# Reading mutations in a nanobody against thioredoxin

The target, bacterial thioredoxin: MADKLTHLTDDNFEQTISQGVTLVDFYATWCGPCRMIAPIVEQLATMVQGKARVAKLDIDQAQQTTASLQITSVPTLIVFKDGKEVKRVVGVKDLDYLLNLVQSFG

The starting nanobody: QVQLVESGGGVVQPGRSLRLSCAASGSGFSIIEMGWYRQAPGKQRELVASIRSRTGRTNYADSVKGRFTISRDNSKNTMYLQMNSLKPEDTAVYYCYANVYPLGDDDVYGLAMYWGQGTQVTVSS

Modelled complex:
């Protein structure tokens, strides 16, 4: 399926989150709950376009970033503001929750 | 938070059996599904077996159907994987996982997957 979100790797993570508000969806391909939230995260990206960035990161492919952030469950969603983690939530969330979360830091 | 502890791994000869156990502990959650992933060297994790808490419905990877059986003991909050007719290709670290739903209001939406540290299964002659 075509993917409209920025894919983060160990190589581009720090640059991507360095400025502004970025929400990152940490997921795994073998994770059922991760598939449930994926379309919601895509909708979020559309709704906040131009004001915040929404990205995703496969924990198996970005292992250094995953370890440094101590990701121990999926999906984990982290909001970064100007390169700093400002909020971390675990589990499937609905669109209204995520929108309010991102906008609270913008 | 849920904590998952695996046990029962080891080194066995082809054709033999092992039984893995996974004990779930902690508070503030409801377990929706438990199961096992495995990861062999140089490969991605793959689902091995799962069991739904409410219905008891099981699911198995094609590579283990007929040889592995997943079950749970509701009284001990423990899940088991009986592995019969083991083959060298079953060699992997086996991870217990649980899909859980938080009981608190802050986490009412929060279906998430957790996993344990894994237990090594080695099948070699």
């Amino acid at each position: 399926m075509a993917d409209k979100l920025t894919h983060l790797t160990d190589d581009n993570f720090e640059q991507t989150i360095s400025q502004g508000v970025t929400l990152v969806d940490f997921y795994a391909t073998w994770c059922g709950p991760c598939r449930m939230i994926a379309p919601i995260v895509e909708q979020l990206a559309t709704m906040v376009q131009g004001k915040a960035r929404v990205a995703k990161l496969d924990i198996d492919q970005a292992q250094q970033t995953t370890a440094s952030l101590q990701i121990t469950s999926v999906p984990t969603l982290i909001v970064f503001k100007d390169g700093k983690e400002v909020k971390r939530v675990v589990g499937v969330k609905d669109l209204d929750y995520l929108l309010n979360l991102v906008q609270s830091f913008g | 938070q849920v904590q998952l502890v695996e046990s029962g791994g080891g080194v066995v000869q082809p054709g033999r059996s092992l039984r893995l156990s996974c004990a779930a502990s902690g508070s503030g959650f409801s377990i929706i599904e438990m199961g096992w992933y495995r990861q062999a060297p140089g490969k991605q994790r793959e689902l091995v077996a799962s069991i739904r808490s409410r219905t008891g419905r099981t699911n198995y990877a094609d590579s283990v159907k007929g040889r592995f059986t997943i079950s749970r003991d509701n009284s001990k909050n423990t899940m088991y994987l009986q592995m019969n007719s083991l083959k060298p290709e079953d060699t992997a670290v086996y991870y217990c996982y649980a899909n859980v739903y938080p009981l608190g209001d802050d986490d009412v939406y929060g279906l998430a997957m957790y996993w344990g540290q894994g237990t090594q299964v080695t099948v070699s002659s």

Residues are numbered sequentially along each chain, not by an antibody scheme. The binder's CDR3 loop lies along target Pro33, Ser73, Val74, Val92 and Lys93, while framework residues Tyr37, Arg45 and Trp115 gather around target Trp30.

All structures and outcomes here are computed, not measured. Each trial mutates the parent, the best design so far.

## Trial 1: D106W and G110T

Are D106W and G110T harmful or helpful to the complex?

Prediction: Very harmful. In the parent, CDR3's Asp106 has no steady contact and Gly110 grazes target residues 90–93. The variant has no reliable pose, and neither larger side chain can be singled out.

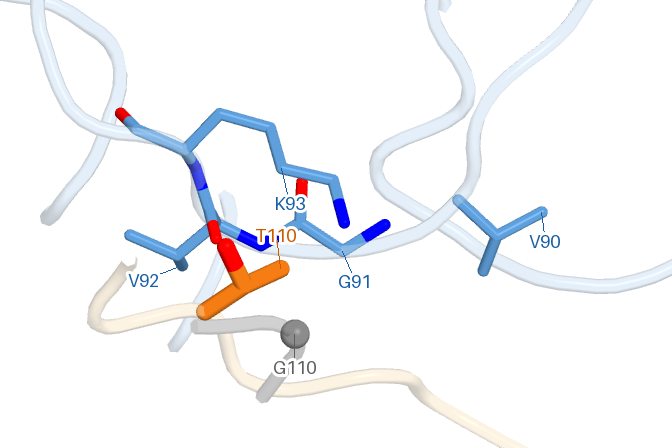
G110T overlaid on the parent's pose near target Val90 to Lys93, with the old side chain gray, the new orange and the target blue. Only one of the repeated predictions is pictured each time, with dashes for its possible hydrogen bonds; the description keeps to bonds found in a majority of the models.

## Trial 2: L111D and Y114V

Could L111D with Y114V tighten the binder's hold?

Prediction: No, it loosens. CDR3 position 111 keeps its backbone hydrogen bond to target Val92 but stops packing on target Pro33. Val114 touches target Ser73, as tyrosine does. Charge on a nonpolar patch is a plausible cost, though the mutations are not separated.

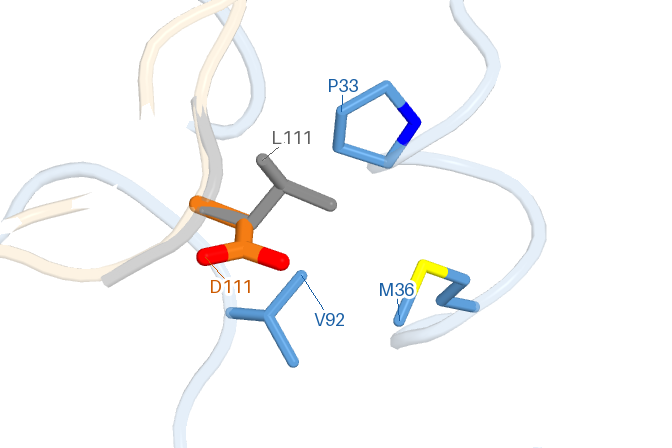
L111D beside target Pro33, Met36 and Val92.

## Trial 3: M113E

How should M113E rank against the parent?

Prediction: Far below it. Like methionine, glutamate at this CDR3 position touches target Trp30 and bonds to the target's Val74 backbone, but it loses target Cys31. A carboxylate probably gives up water here without finding a partner.

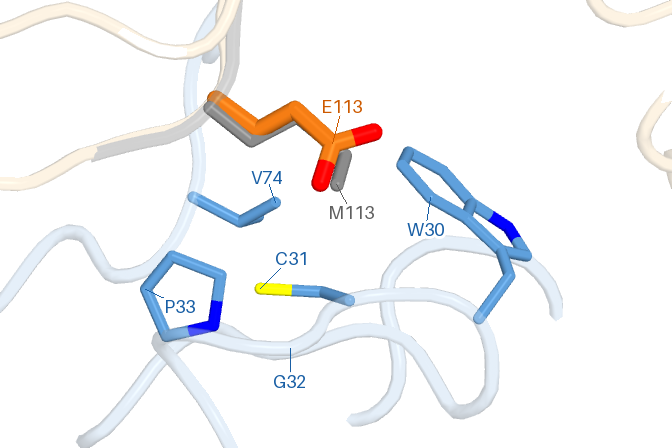
M113E beside target Trp30, Cys31, Pro33 and Val74.

## Trial 4: A112D

Does A112D make a better binder?

Prediction: No, a much worse one. CDR3's Ala112 lightly touches target Pro33, Val74, Pro75, Val90 and Gly91. With aspartate, no dependable pose emerges, suggesting that this nonpolar niche rejects the bulk or the charge.

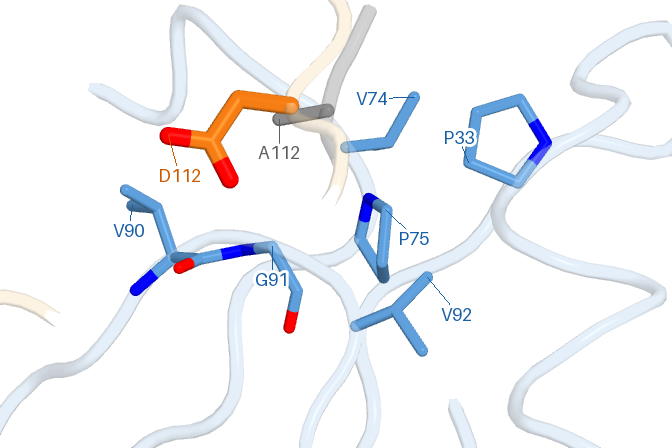
A112D among target Pro33, Val74, Pro75 and Val90.

## Trial 5: M113A

With M113A, does the binder become less sticky?

Prediction: No, stickier. Alanine gives up target Trp30 but retains target Cys31 and the Val74 backbone bond. Binder Tyr97 now packs on that tryptophan and binder Arg45 on target Asp60, although binder Tyr37 loses a hydrogen bond. The smaller residue may let its neighbors settle closer. This variant becomes the parent.

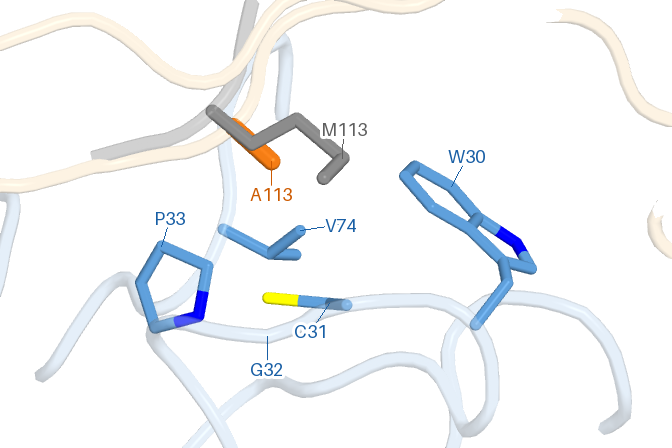
M113A beside target Trp30, Cys31 and Val74.

## Trial 6: L111V

Is L111V harmful or helpful?

Prediction: Harmful. In this parent, leucine packs on target Pro33 and Met36. Valine keeps Pro33 and the backbone bond to target Val92, but seems too short to reach Met36.

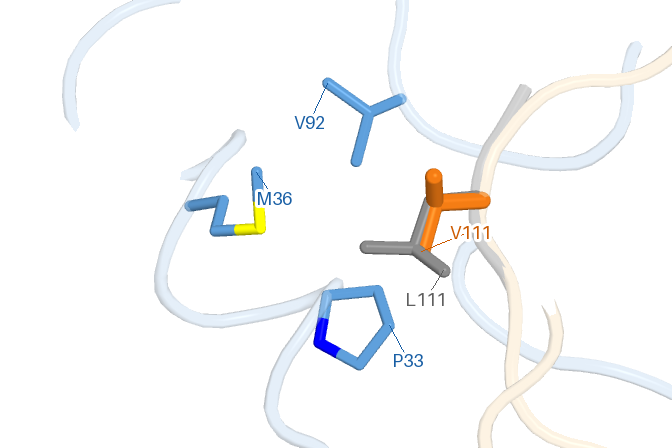
L111V beside target Pro33, Met36 and Val92.

## Trial 7: A112G

Could A112G give a tighter hold?

Prediction: No, a much looser one. Glycine loses alanine's light contacts with target Val90 and Gly91. The missing methyl may leave a gap or make the loop too flexible.

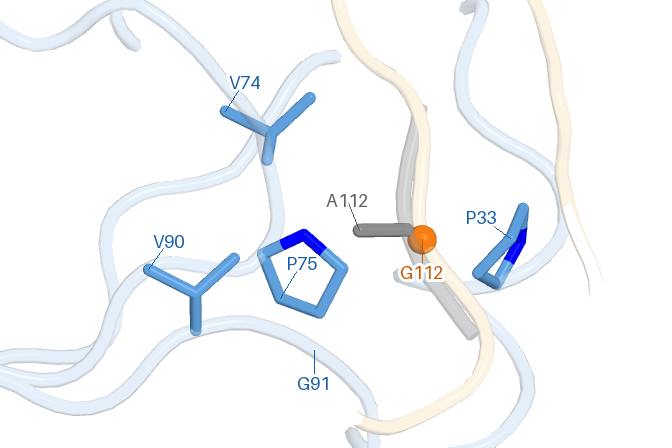
A112G among target Pro33, Val74, Pro75, Val90 and Gly91.

## Trial 8: N99T

Where does N99T rank against the parent?

Prediction: Above it. Both side chains pack on target Pro33 from CDR3, and binder Asp107 gains packing on target Tyr97. Threonine's methyl may suit the proline ring better than an amide does. N99T is carried forward.

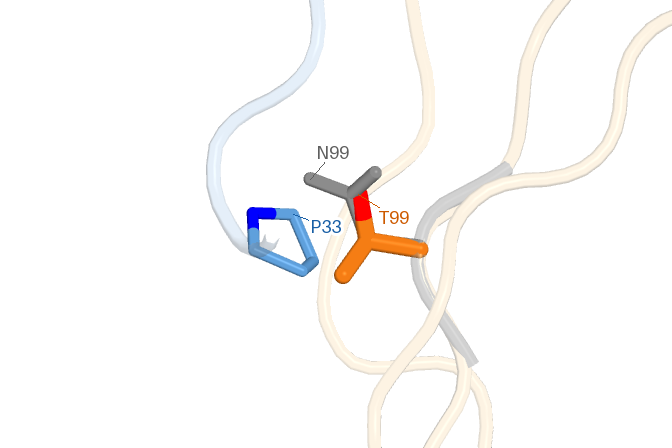
N99T beside target Pro33.

## Trial 9: P102L and D105S

Do P102L and D105S improve the binder?

Prediction: Yes. Neither original CDR3 residue has a steady contact; Leu102 only brushes target Val90, and Ser105 remains free. Binder Asp107 trades its contacts with target Lys93 and Tyr97 for a salt bridge to target Lys87 and packing on target Val89. The backbone of binder Asp106 now bonds to target Tyr97. The benefit may come from reshaping the loop, and both mutations join the parent.

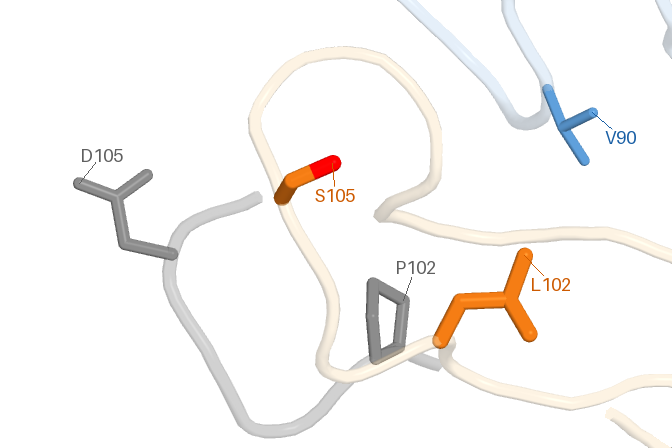
P102L and D105S, with target Val90.

## Trial 10: G104D and G110S

Do G104D and G110S make the binder less sticky?

Prediction: Yes, less sticky. Neither CDR3 glycine has a steady contact in the parent. Asp104 forms a salt bridge with target Lys93, and Ser110 bonds to the target's Val90 backbone. However, binder Asp107 leaves target Lys87 and Val89, so the new contacts come with losses.

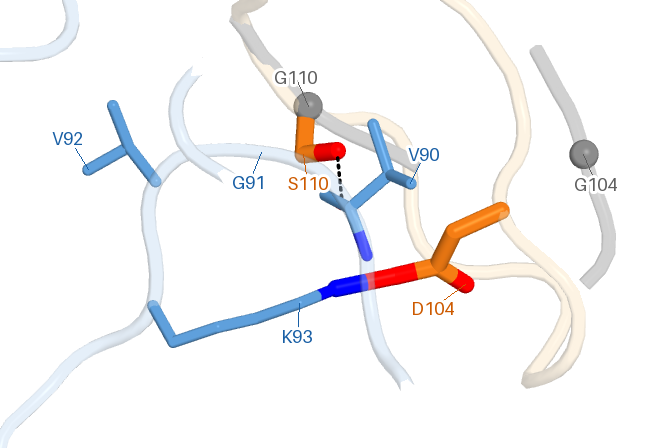
G110S and G104D, with target Val90 to Lys93.

## Trial 11: G110S

Is G110S alone harmful or helpful?

Prediction: Neither; roughly neutral. Serine adds packing on target Gly91 and hydrogen bonds to target Val92 and Lys93, while binder Asp106 pairs with that lysine. These gains may offset binder Asp107 again leaving target Lys87 and Val89. The previous loss therefore seems to need G104D.

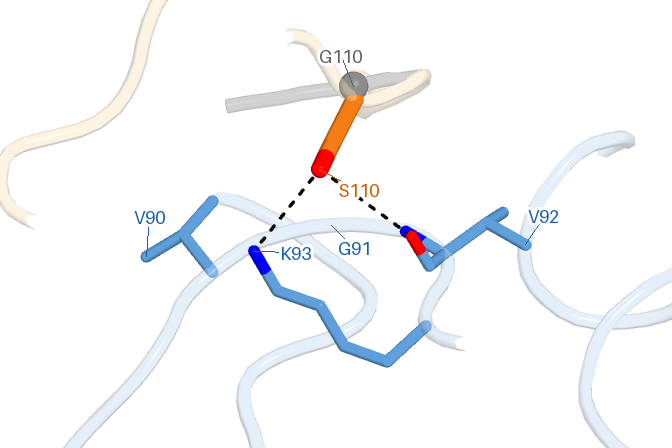
G110S beside target Val90 to Lys93.

## Trial 12: Y97W

Could Y97W in the binder strengthen its hold?

Prediction: No, it weakens greatly. This tyrosine at the base of CDR3 packs on target Trp30, whereas tryptophan makes no steady contact. The larger ring may not fit, and binder Asp107 also loses its target Lys87 and Val89 contacts.

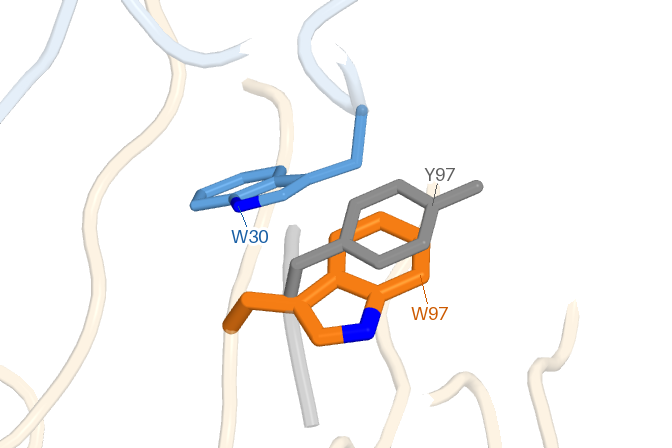
Binder mutation Y97W beside target Trp30.

## Trial 13: D107N

How does D107N rank against the parent?

Prediction: Far below it. CDR3's aspartate pairs with target Lys87, packs on Val89 and bonds to the Val90 backbone. Asparagine keeps none of these, and binder Val108 and Tyr109 also release target Val90. Removing the charge appears to unseat this stretch.

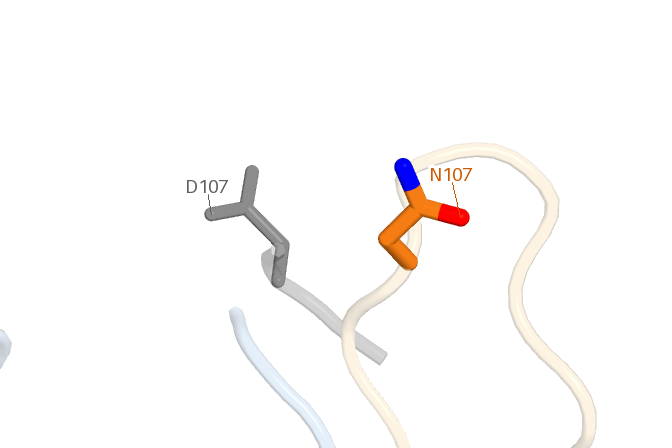
D107N, with the parent overlaid on the variant's pose and no target residue near enough to draw.

## Trial 14: T99D and D107N

Do T99D and D107N make a better binder?

Prediction: No, a far worse one. Asp99 only skims target Gly32 and Pro33, where threonine packs on the proline. Asn107 bonds to target Lys93 in place of the aspartate's contacts. D107N is very costly alone, so T99D's share is unknown.

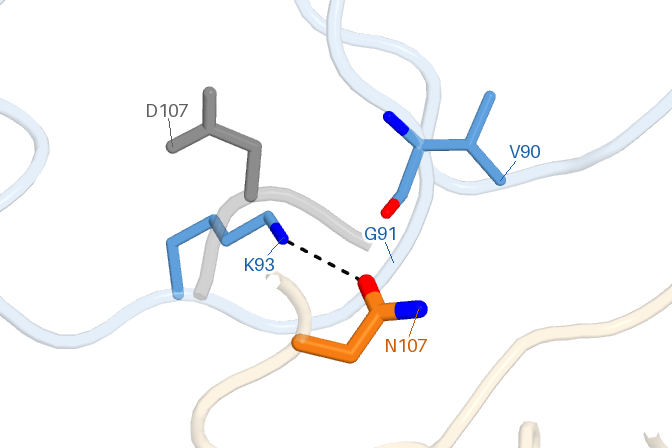
D107N near target Val90, Gly91 and Lys93, with the parent overlaid on the variant's pose.

## Trial 15: Y101R and G110S

With Y101R and G110S, is the binder less sticky?

Prediction: Yes. CDR3 position 101 has no steady contact before or after. Ser110 bonds to the target's Val90 backbone, and binder Asp107 switches from target Lys87 to Lys93. Since G110S alone is neutral, arginine is the likely cause, though its contacts do not show why.

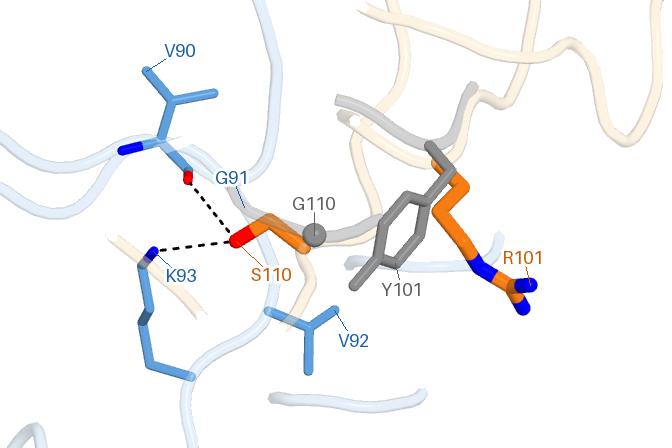
G110S and Y101R, with target Val90 to Lys93.

## Trial 16: Y109G

Does Y109G harm or help the complex?

Prediction: Neither; it is about neutral. This CDR3 position bonds to target Val90 and Lys93 through its backbone, and glycine preserves both bonds. The ring appears dispensable.

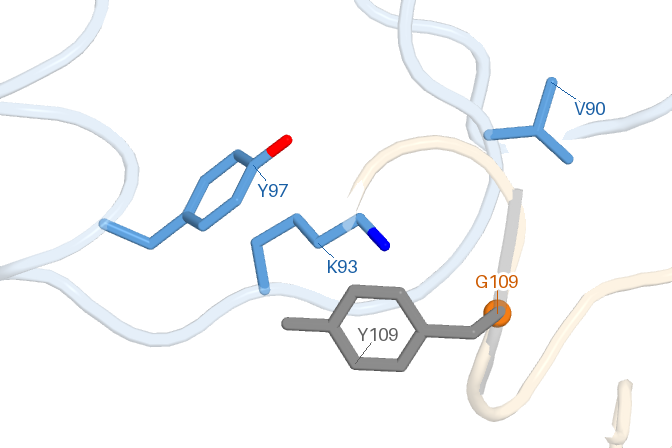
Y109G beside target Val90, Lys93 and Tyr97.

## Trial 17: L111R

Could L111R tighten the hold?

Prediction: No, it becomes much looser. Leucine here packs on target Pro33, Met36 and Val92. Arginine retains only the Pro33 packing and the Val92 backbone bond, and binder Asp107 loses its salt bridge. A long, charged side chain seems ill suited to this hydrophobic patch.

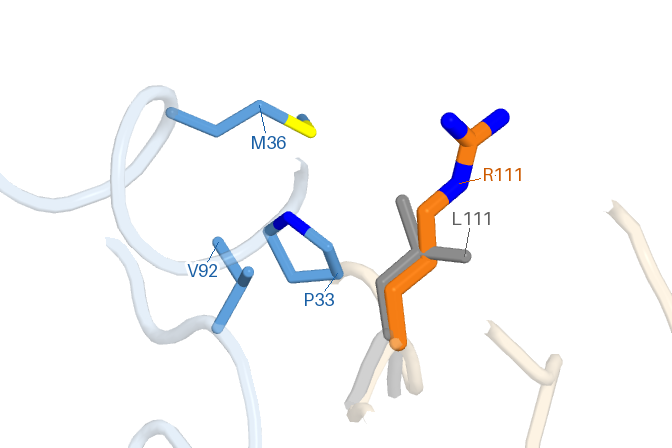
L111R beside target Pro33, Met36 and Val92.

## Trial 18: D107I and Y109E

Where do D107I and Y109E together rank?

Prediction: Far below the parent. Ile107 loses every steady contact the aspartate makes, while Glu109 loses its backbone bonds and merely grazes target Val92 and Lys93. The segment apparently lifts away, but either mutation could be responsible.

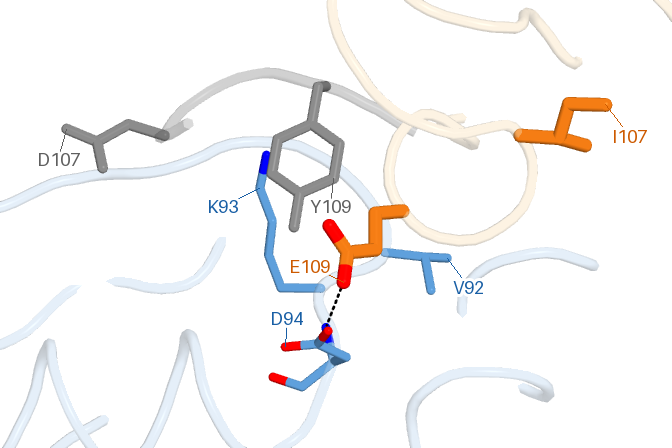
Y109E and D107I, with target Val92, Lys93 and Asp94 and the parent overlaid on the variant's pose.

## Trial 19: D107E

Does D107E improve the binder?

Prediction: No, it makes it worse. Glutamate keeps the charge but none of the contacts with target Lys87, Val89 and Val90. It costs less than asparagine, suggesting that charge and length both matter.

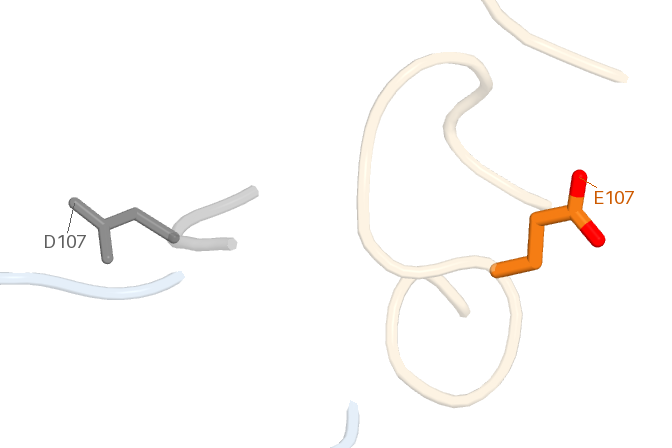
D107E, with the parent overlaid on the variant's pose and no target residue near enough to draw.

## The resulting design

The best design comes from trial 9 and carries N99T, P102L, D105S and M113A. It is predicted to bind far better than the start, with a confidently modelled interface.

Its sequence: QVQLVESGGGVVQPGRSLRLSCAASGSGFSIIEMGWYRQAPGKQRELVASIRSRTGRTNYADSVKGRFTISRDNSKNTMYLQMNSLKPEDTAVYYCYATVYLLGSDDVYGLAAYWGQGTQVTVSS

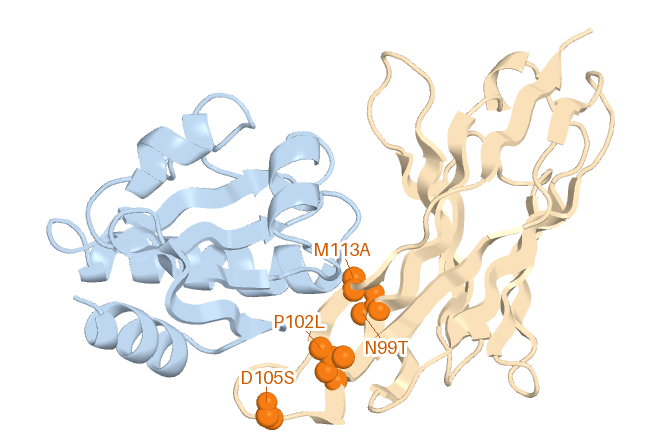
The final complex, with the target pale blue, the binder pale orange and the mutated side chains as orange spheres.

## What this target wants

The predictions favor a CDR3 whose backbone bonds to target Val90, Val92 and Val74 through binder positions 107, 109, 111 and 113. Binder Tyr37, Leu47, Tyr97 and Trp115 surround target Trp30, and binder Arg45 pairs with target Asp60, though of these only Tyr97 is tested.

Along the nonpolar surface, they favor binder Leu111 against target Pro33, Met36 and Val92, alanine at 112 and 113, and Thr99 against target Pro33. At 107, aspartate is preferred, near target Lys87, although trial 11 shows that other contacts may replace that salt bridge. Position 109 tolerates glycine and 110 tolerates serine, while Leu102 and Ser105 are favored as a pair.

The predictions discourage charge at binder positions 111 to 113, shortening Leu111 or Ala112, enlarging Tyr97 and replacing Asp107. Extra polar contacts alone do not ensure a better predicted binder.